# Reading an antibody interface with CsgE, change by change

The surface this antibody Fv covers is made of two helical stretches and their adjoining loops, mixing aromatic side chains with charged ones. It belongs to CsgE, a curli production assembly/transport component from Salinibacter.

Target sequence: MRGLVVDETITPQGRTFYTEFYGVWQSPPVDGFYTVEVREKPTPGRAALVRVFVNDDVTFQARLQPRTDIAERALQAARRTYGYVRSGQGILQIY

Starting design: VH: QVQLVQSGAEVKKPGSSVKVSCKASGGNFSKAIIHWVRQAPGQGLEWIGRIILVMDLTNYNQKFKGRATITADKSTSTAYMELSSLRSEDTAVYYCARGPERSKGVLGYWGQGTLVTVSS VL: QIQLTQSPSSLSASVGDRVTITCSASSSVPAIYWYQQKPGKAPKAWIYYTSKLASGVPSRFSGSGSGTDYTLTISSLQPEDFATYYCQQTTYEGVTFGGGTKVEIK

Predicted complex (target, then binder):
Amino acid sequence: MRGLVVDETITPQGRTFYTEFYGVWQSPPVDGFYTVEVREKPTPGRAALVRVFVNDDVTFQARLQPRTDIAERALQAARRTYGYVRSGQGILQIY
Amino acid sequence: QVQLVQSGAEVKKPGSSVKVSCKASGGNFSKAIIHWVRQAPGQGLEWIGRIILVMDLTNYNQKFKGRATITADKSTSTAYMELSSLRSEDTAVYYCARGPERSKGVLGYWGQGTLVTVSS
Amino acid sequence: QIQLTQSPSSLSASVGDRVTITCSASSSVPAIYWYQQKPGKAPKAWIYYTSKLASGVPSRFSGSGSGTDYTLTISSLQPEDFATYYCQQTTYEGVTFGGGTKVEIK
Repeated sequence: MRGLVVDETITPQGRTFYTEFYGVWQSPPVDGFYTVEVREKPTPGRAALVRVFVNDDVTFQARLQPRTDIAERALQAARRTYGYVRSGQGILQIY
Repeated sequence: QVQLVQSGAEVKKPGSSVKVSCKASGGNFSKAIIHWVRQAPGQGLEWIGRIILVMDLTNYNQKFKGRATITADKSTSTAYMELSSLRSEDTAVYYCARGPERSKGVLGYWGQGTLVTVSS
Repeated sequence: QIQLTQSPSSLSASVGDRVTITCSASSSVPAIYWYQQKPGKAPKAWIYYTSKLASGVPSRFSGSGSGTDYTLTISSLQPEDFATYYCQQTTYEGVTFGGGTKVEIK
């Protein structure tokens, strides 16, 4: 599989985001190697900053606050990341 | 309040096709993920596939790839599942299902089921 | 394609018994969802995100696990708990269900 998905989340909100993203993410039909990584940076209060990476490029980020609809954010992330990968931007080409 | 209402029971002959409808009300259909699941008499749940409407993408259980087609009509808030080349083993109750607004990974709302009987 | 293996496939138990159902995944998953199904009815979502009870589910139910190994436990079985229970996972490859565990009265 070319679109390996990696979980680097640490808080309950981050894990929920990863779980929702993982369940809706689709690997576009592109040639090349890439990884999709969900990273989290805790912030003051009960918020968390999540970011989705394709290799080294950030494709989505959001602050997860207690009232955030995390499933909605994860679906938005999956849609945006799909579009990014499908465009071929940031994907290592095989000669 | 999401509700899923499916088309009525069908009796089909082997080799034919069936198309089951699932009309949604409540919630935001255009952002929905609609799943199709079947259950043969006395058997467990078997996932057929899904359509992710915001991405206009489908996934199928490999067992049904080539025979199942999942589509949707956003203007009528209706999803469809068509299964071709029917065999007696396809006799089952067919369900549509979707997640609640705050969890896409669980099937929280289910249609009432559509019995499809395949017999000679 | 992740396979889910439920154990046992069926069990007989008495009211008041402690019941444990296992769900093993062929590779690591982020979460497991559980469903209760009674004859002639559509399944009902029972446990979300491995351990979060759906609205209206009695506190005698619990879920736990991580990685590949997950459980559903009923601490003191009641007459209304006799049903078939299914585990489920969702990945980018799609959805899989376990084979089900039928809980019957002894």

All structures and binding effects here are computed predictions, not measurements. Numbering is sequential along each chain; binder residues are marked VH or VL, and unmarked residues are the target's. Each step is compared with the reference, the best design so far.

## Step 1: S to F at VH position 103

What happens when phenylalanine replaces this CDR-H3 serine?

Result: The change is expected to hurt badly. The serine hydrogen-bonds to E20, which phenylalanine's side chain cannot do. The variant has no reliably modelled placement, so its contacts are unknown.

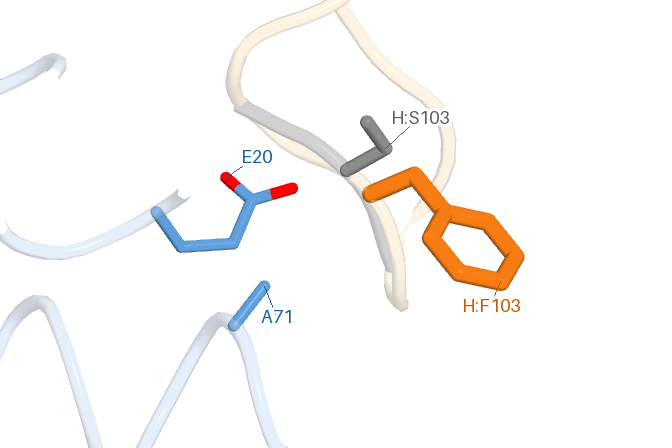
S to F at VH position 103 near E20 and A71, with the old side chain gray, the new one orange and target residues blue. Each close-up shows one of several predicted models, with close polar atoms joined by dashes; only those that persist from model to model count as bonds in the text.

## Step 2: V to I at VH position 54

Does isoleucine's extra carbon matter in CDR-H2?

Result: Little difference is expected, and valine stays. Both side chains rest against L75 and R79.

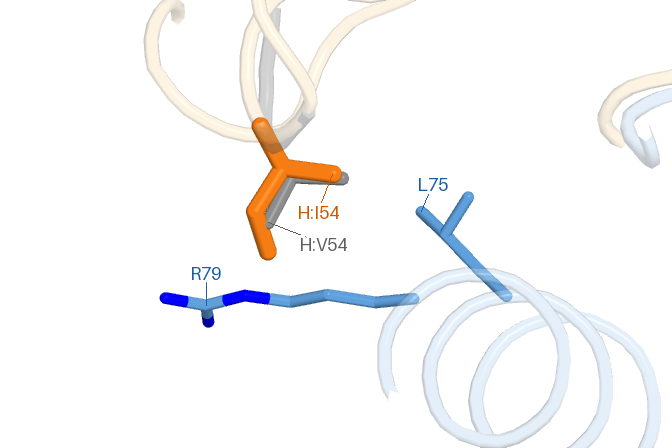
V to I at VH position 54, beside L75 and R79.

## Step 3: P to L at VL position 30

How does leucine compare with proline in CDR-L1?

Result: Leucine is expected to help, and it joins the reference. Both residues lie against Y18, T19 and Y22. A longer, more flexible hydrophobic side chain may fit this largely aromatic patch better, but the unchanged partners leave the cause open.

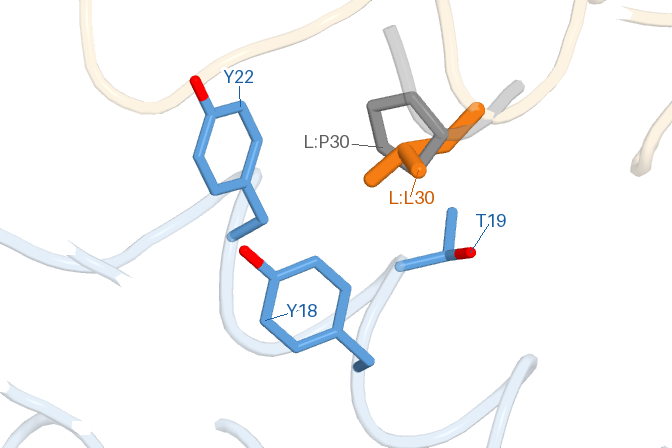
P to L at VL position 30, with Y18, T19 and Y22.

## Step 4: V to I at VH position 54

With VL L30 in place, what does isoleucine do here?

Result: Predicted binding is about the same, so the reference stands. Isoleucine retains valine's contacts with L75 and R79, while VH K104 picks up A71 to no evident benefit.

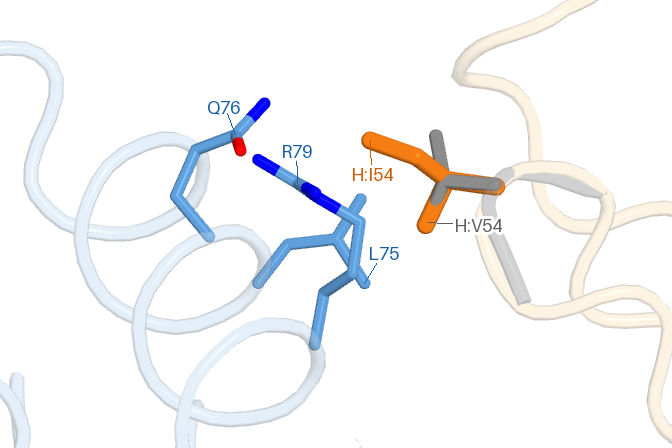
V to I at VH position 54, near L75, Q76 and R79.

## Step 5: Y to P at VL position 92

What follows from trading a CDR-L3 tyrosine for proline?

Result: This is expected to help greatly, and proline is carried forward. In the outgoing reference, tyrosine touches R2, Y22 and W25, hydrogen-bonds to R2 and makes a backbone-to-backbone hydrogen bond with Y22. Proline still sits against Y22 and W25, but gives up R2, and its backbone bonds to Q26 instead. Its ring may hold the loop in a shape that suits this surface.

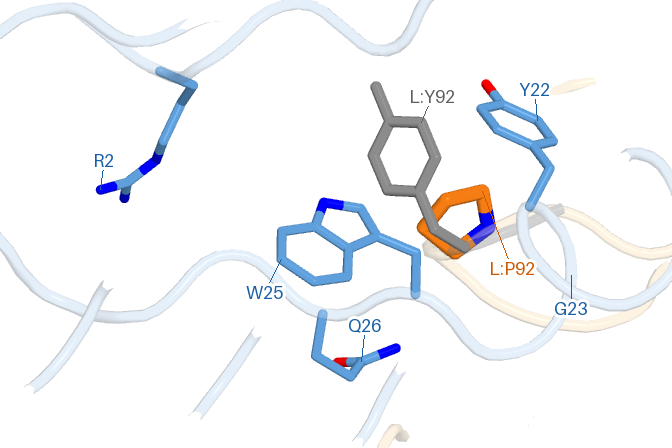
Y to P at VL position 92, among R2, Y22, G23, W25 and Q26.

## Step 6: V to D at VH position 54

How does a negatively charged aspartate fare in valine's place?

Result: It is expected neither to help nor to hurt, and is not kept. Aspartate preserves the contacts with L75 and R79 and adds a salt bridge to R79. However, the positive VH K31 now lies near that arginine too, possibly offsetting the attraction.

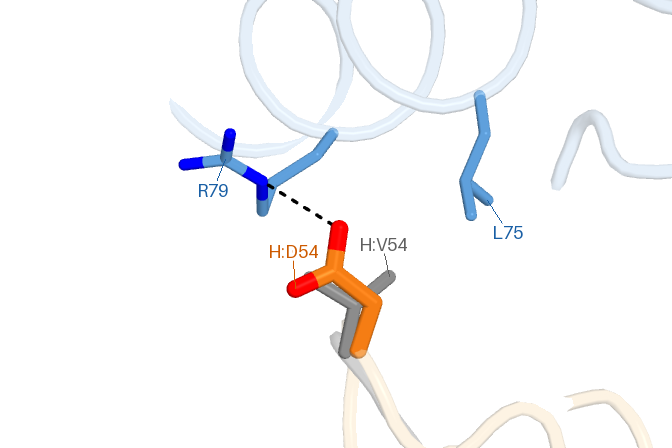
V to D at VH position 54, beside L75 and R79.

## Step 7: R to L at VH position 50

What if this CDR-H2 arginine becomes leucine?

Result: The swap is expected to hurt severely. Arginine reaches the backbone of G23 with a hydrogen bond, whereas leucine, with no side-chain donor, leans on Q26. Contacts also disappear between VH M55 and Q26, VL L30 and T19, and VL Y49 and T16, suggesting that arginine helps position both chains.

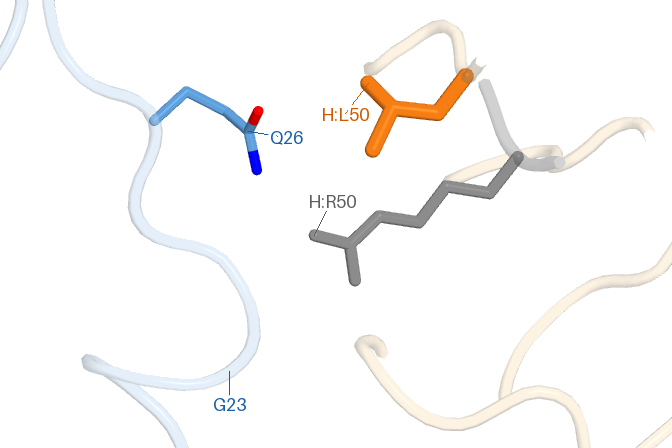
R to L at VH position 50, with G23 and Q26.

## Step 8: L to P at VL position 30

What does restoring proline here do alongside VL P92?

Result: No appreciable effect is expected, and leucine remains. Either residue meets Y18, T19 and Y22. Leucine's earlier advantage may depend on the rest of the design; the contacts do not explain it.

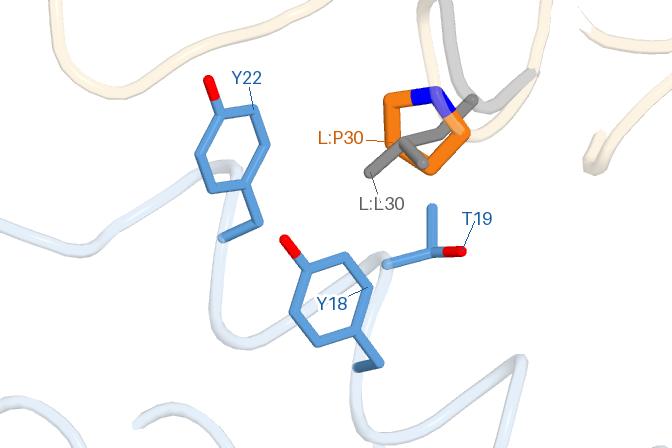
L to P at VL position 30, against Y18, T19 and Y22.

## Step 9: Y to Q at VL position 49

How does glutamine compare with this CDR-L2 tyrosine?

Result: Glutamine is expected to hurt. Tyrosine spreads across T16, T19 and E20 and hydrogen-bonds to E20. Glutamine keeps that bond but packs only against T16, and VH K104 loses its backbone bond to E20. The ring's broad surface probably matters alongside its hydroxyl.

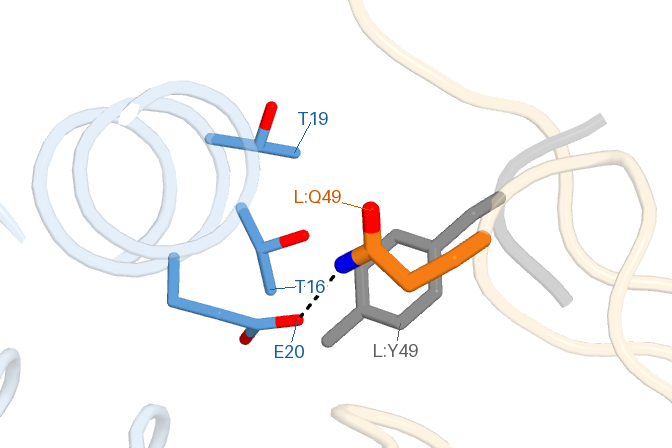
Y to Q at VL position 49, with T16, T19 and E20.

## Step 10: S to R at VH position 103

What does a long, positive arginine do in place of serine?

Result: It is expected to hurt a great deal. Despite its complementary charge, arginine loses serine's bond to E20 and merely grazes A71. VH K104 also loses its E20 bond, and VH I33 leaves V24. New contacts from VH R102 to T68 and from VH K104 to E72 and L75 apparently cannot compensate.

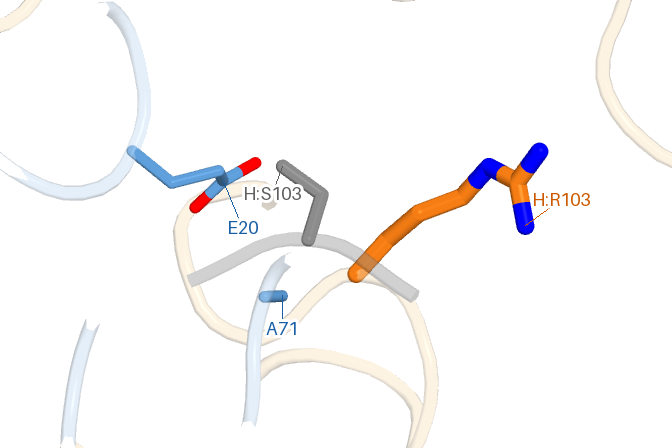
S to R at VH position 103, near E20 and A71.

## Step 11: S to F at VH position 103

How does phenylalanine fare in the current reference?

Result: Again, it is expected to hurt badly. The ring only brushes E20 and A71, and the bonds to E20 from serine and VH K104 vanish. VH G105 bonds to E20 instead, while VH R102 meets D69 and VH K104 meets L75, hinting that the loop shifts around the added bulk.

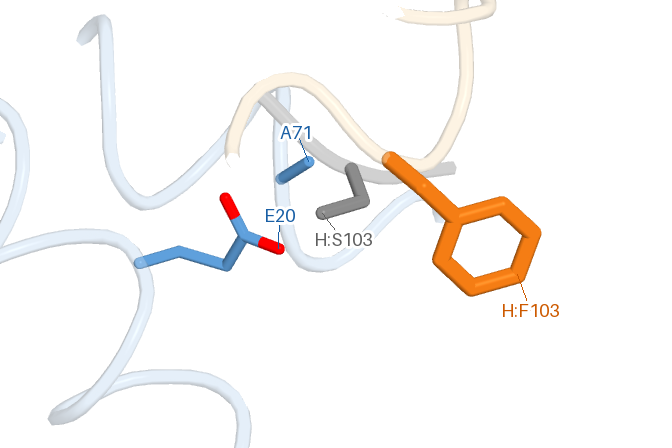
S to F at VH position 103, beside E20 and A71.

## Step 12: Y to S at VL position 49

What happens with serine, which offers a hydroxyl without the ring?

Result: Serine is expected to hurt greatly. The modelled complex is too uncertain to interpret, but such a short side chain is unlikely to match tyrosine's coverage of T16, T19 and E20.

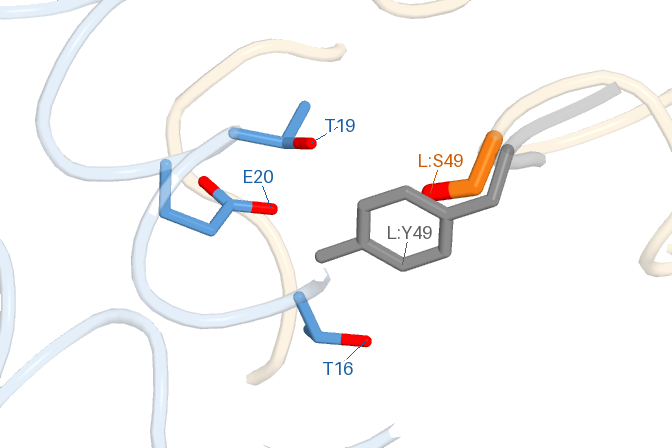
Y to S at VL position 49, near T16, T19 and E20.

## Step 13: S to G at VH position 103

What if glycine removes the side chain altogether?

Result: Removal is expected to hurt. Glycine makes only glancing contact with D69 and A71, and E20 loses its bonds to both serine and VH K104. Excess bulk therefore seems only part of the story here: every replacement tried lacks serine's hydroxyl.

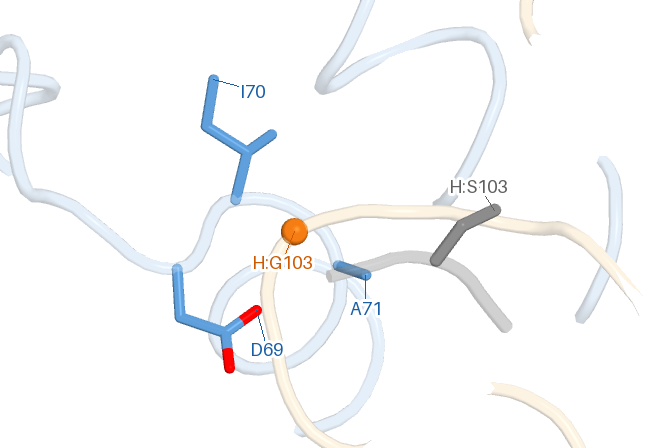
S to G at VH position 103 near D69, I70 and A71, with the old binder overlaid on the new pose.

## Step 14: P to A at VL position 92

How does alanine compare with proline in CDR-L3?

Result: Alanine is expected to hurt sharply. Proline's packing against Y22 and W25 goes, the backbone bond switches from Q26 back to Y22, and VH I52 loses touch with Q26. Simply being smaller than tyrosine does not seem to explain proline's advantage.

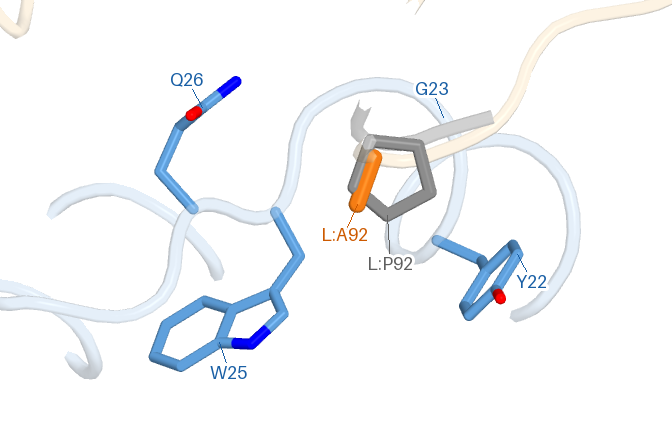
P to A at VL position 92, with Y22, G23, W25 and Q26.

## Step 15: G to L at VH position 105

What comes of putting leucine at this CDR-H3 glycine?

Result: The added side chain is expected to help, and it enters the reference. Glycine scarcely reaches E20, whereas leucine settles against T19, E20 and G23. VH K104 also gains contact with L75. Leucine plausibly fills open space over the helix, where G23 has no side chain in the way.

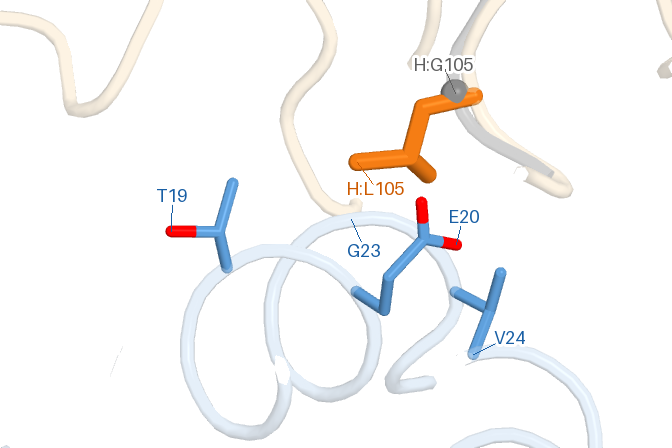
G to L at VH position 105, among T19, E20, G23 and V24.

## Step 16: V to I at VH position 54

Does isoleucine behave differently with VH L105 present?

Result: Expected binding is essentially unchanged, and valine is retained. L75 and R79 remain the partners, and a new contact between VH K104 and A71 brings no clear gain.

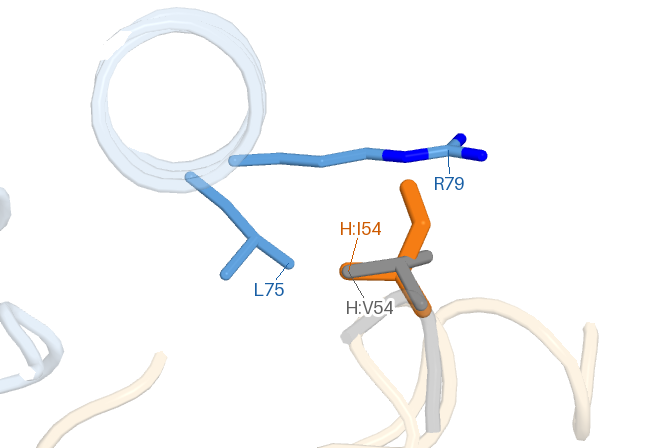
V to I at VH position 54, against L75 and R79.

## What this target wants from a binder

The best design carries P to L at VL position 30, Y to P at VL position 92 and G to L at VH position 105. It is predicted to bind far better than the start, with a confidently modelled interface.

Final design: VH: QVQLVQSGAEVKKPGSSVKVSCKASGGNFSKAIIHWVRQAPGQGLEWIGRIILVMDLTNYNQKFKGRATITADKSTSTAYMELSSLRSEDTAVYYCARGPERSKLVLGYWGQGTLVTVSS VL: QIQLTQSPSSLSASVGDRVTITCSASSSVLAIYWYQQKPGKAPKAWIYYTSKLASGVPSRFSGSGSGTDYTLTISSLQPEDFATYYCQQTTPEGVTFGGGTKVEIK

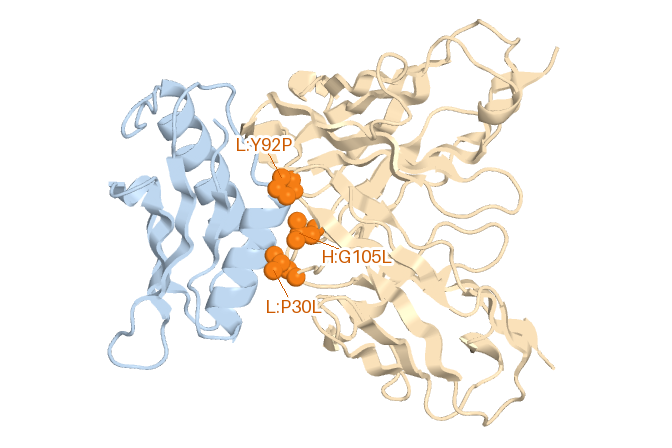
The final complex, with the target pale blue, the binder pale orange and side chains that differ from the start as orange spheres.

The predictions favor a close fit along the target's T16 to Q26 stretch. Around E20, they prefer a small hydrogen-bonding serine at VH 103, the neighboring backbone bond from VH K104 and a broad tyrosine at VL 49. They also favor arginine at VH 50 to reach the G23 backbone, proline at VL 92 against Y22 and W25, and hydrophobic leucine over glycine at VH 105.

Other positions look more tolerant. Leucine and proline at VL 30 perform similarly once VL P92 is present, and VH 54 accepts valine, isoleucine or aspartate beside L75 and R79.

The predictions argue against enlarging or removing the side chain at VH 103, dropping the ring at VL 49, or using leucine at VH 50 or alanine at VL 92. In these models, extra contacts on the helix bearing E72 and L75 do not make up for disrupting the hydrogen bonds to E20.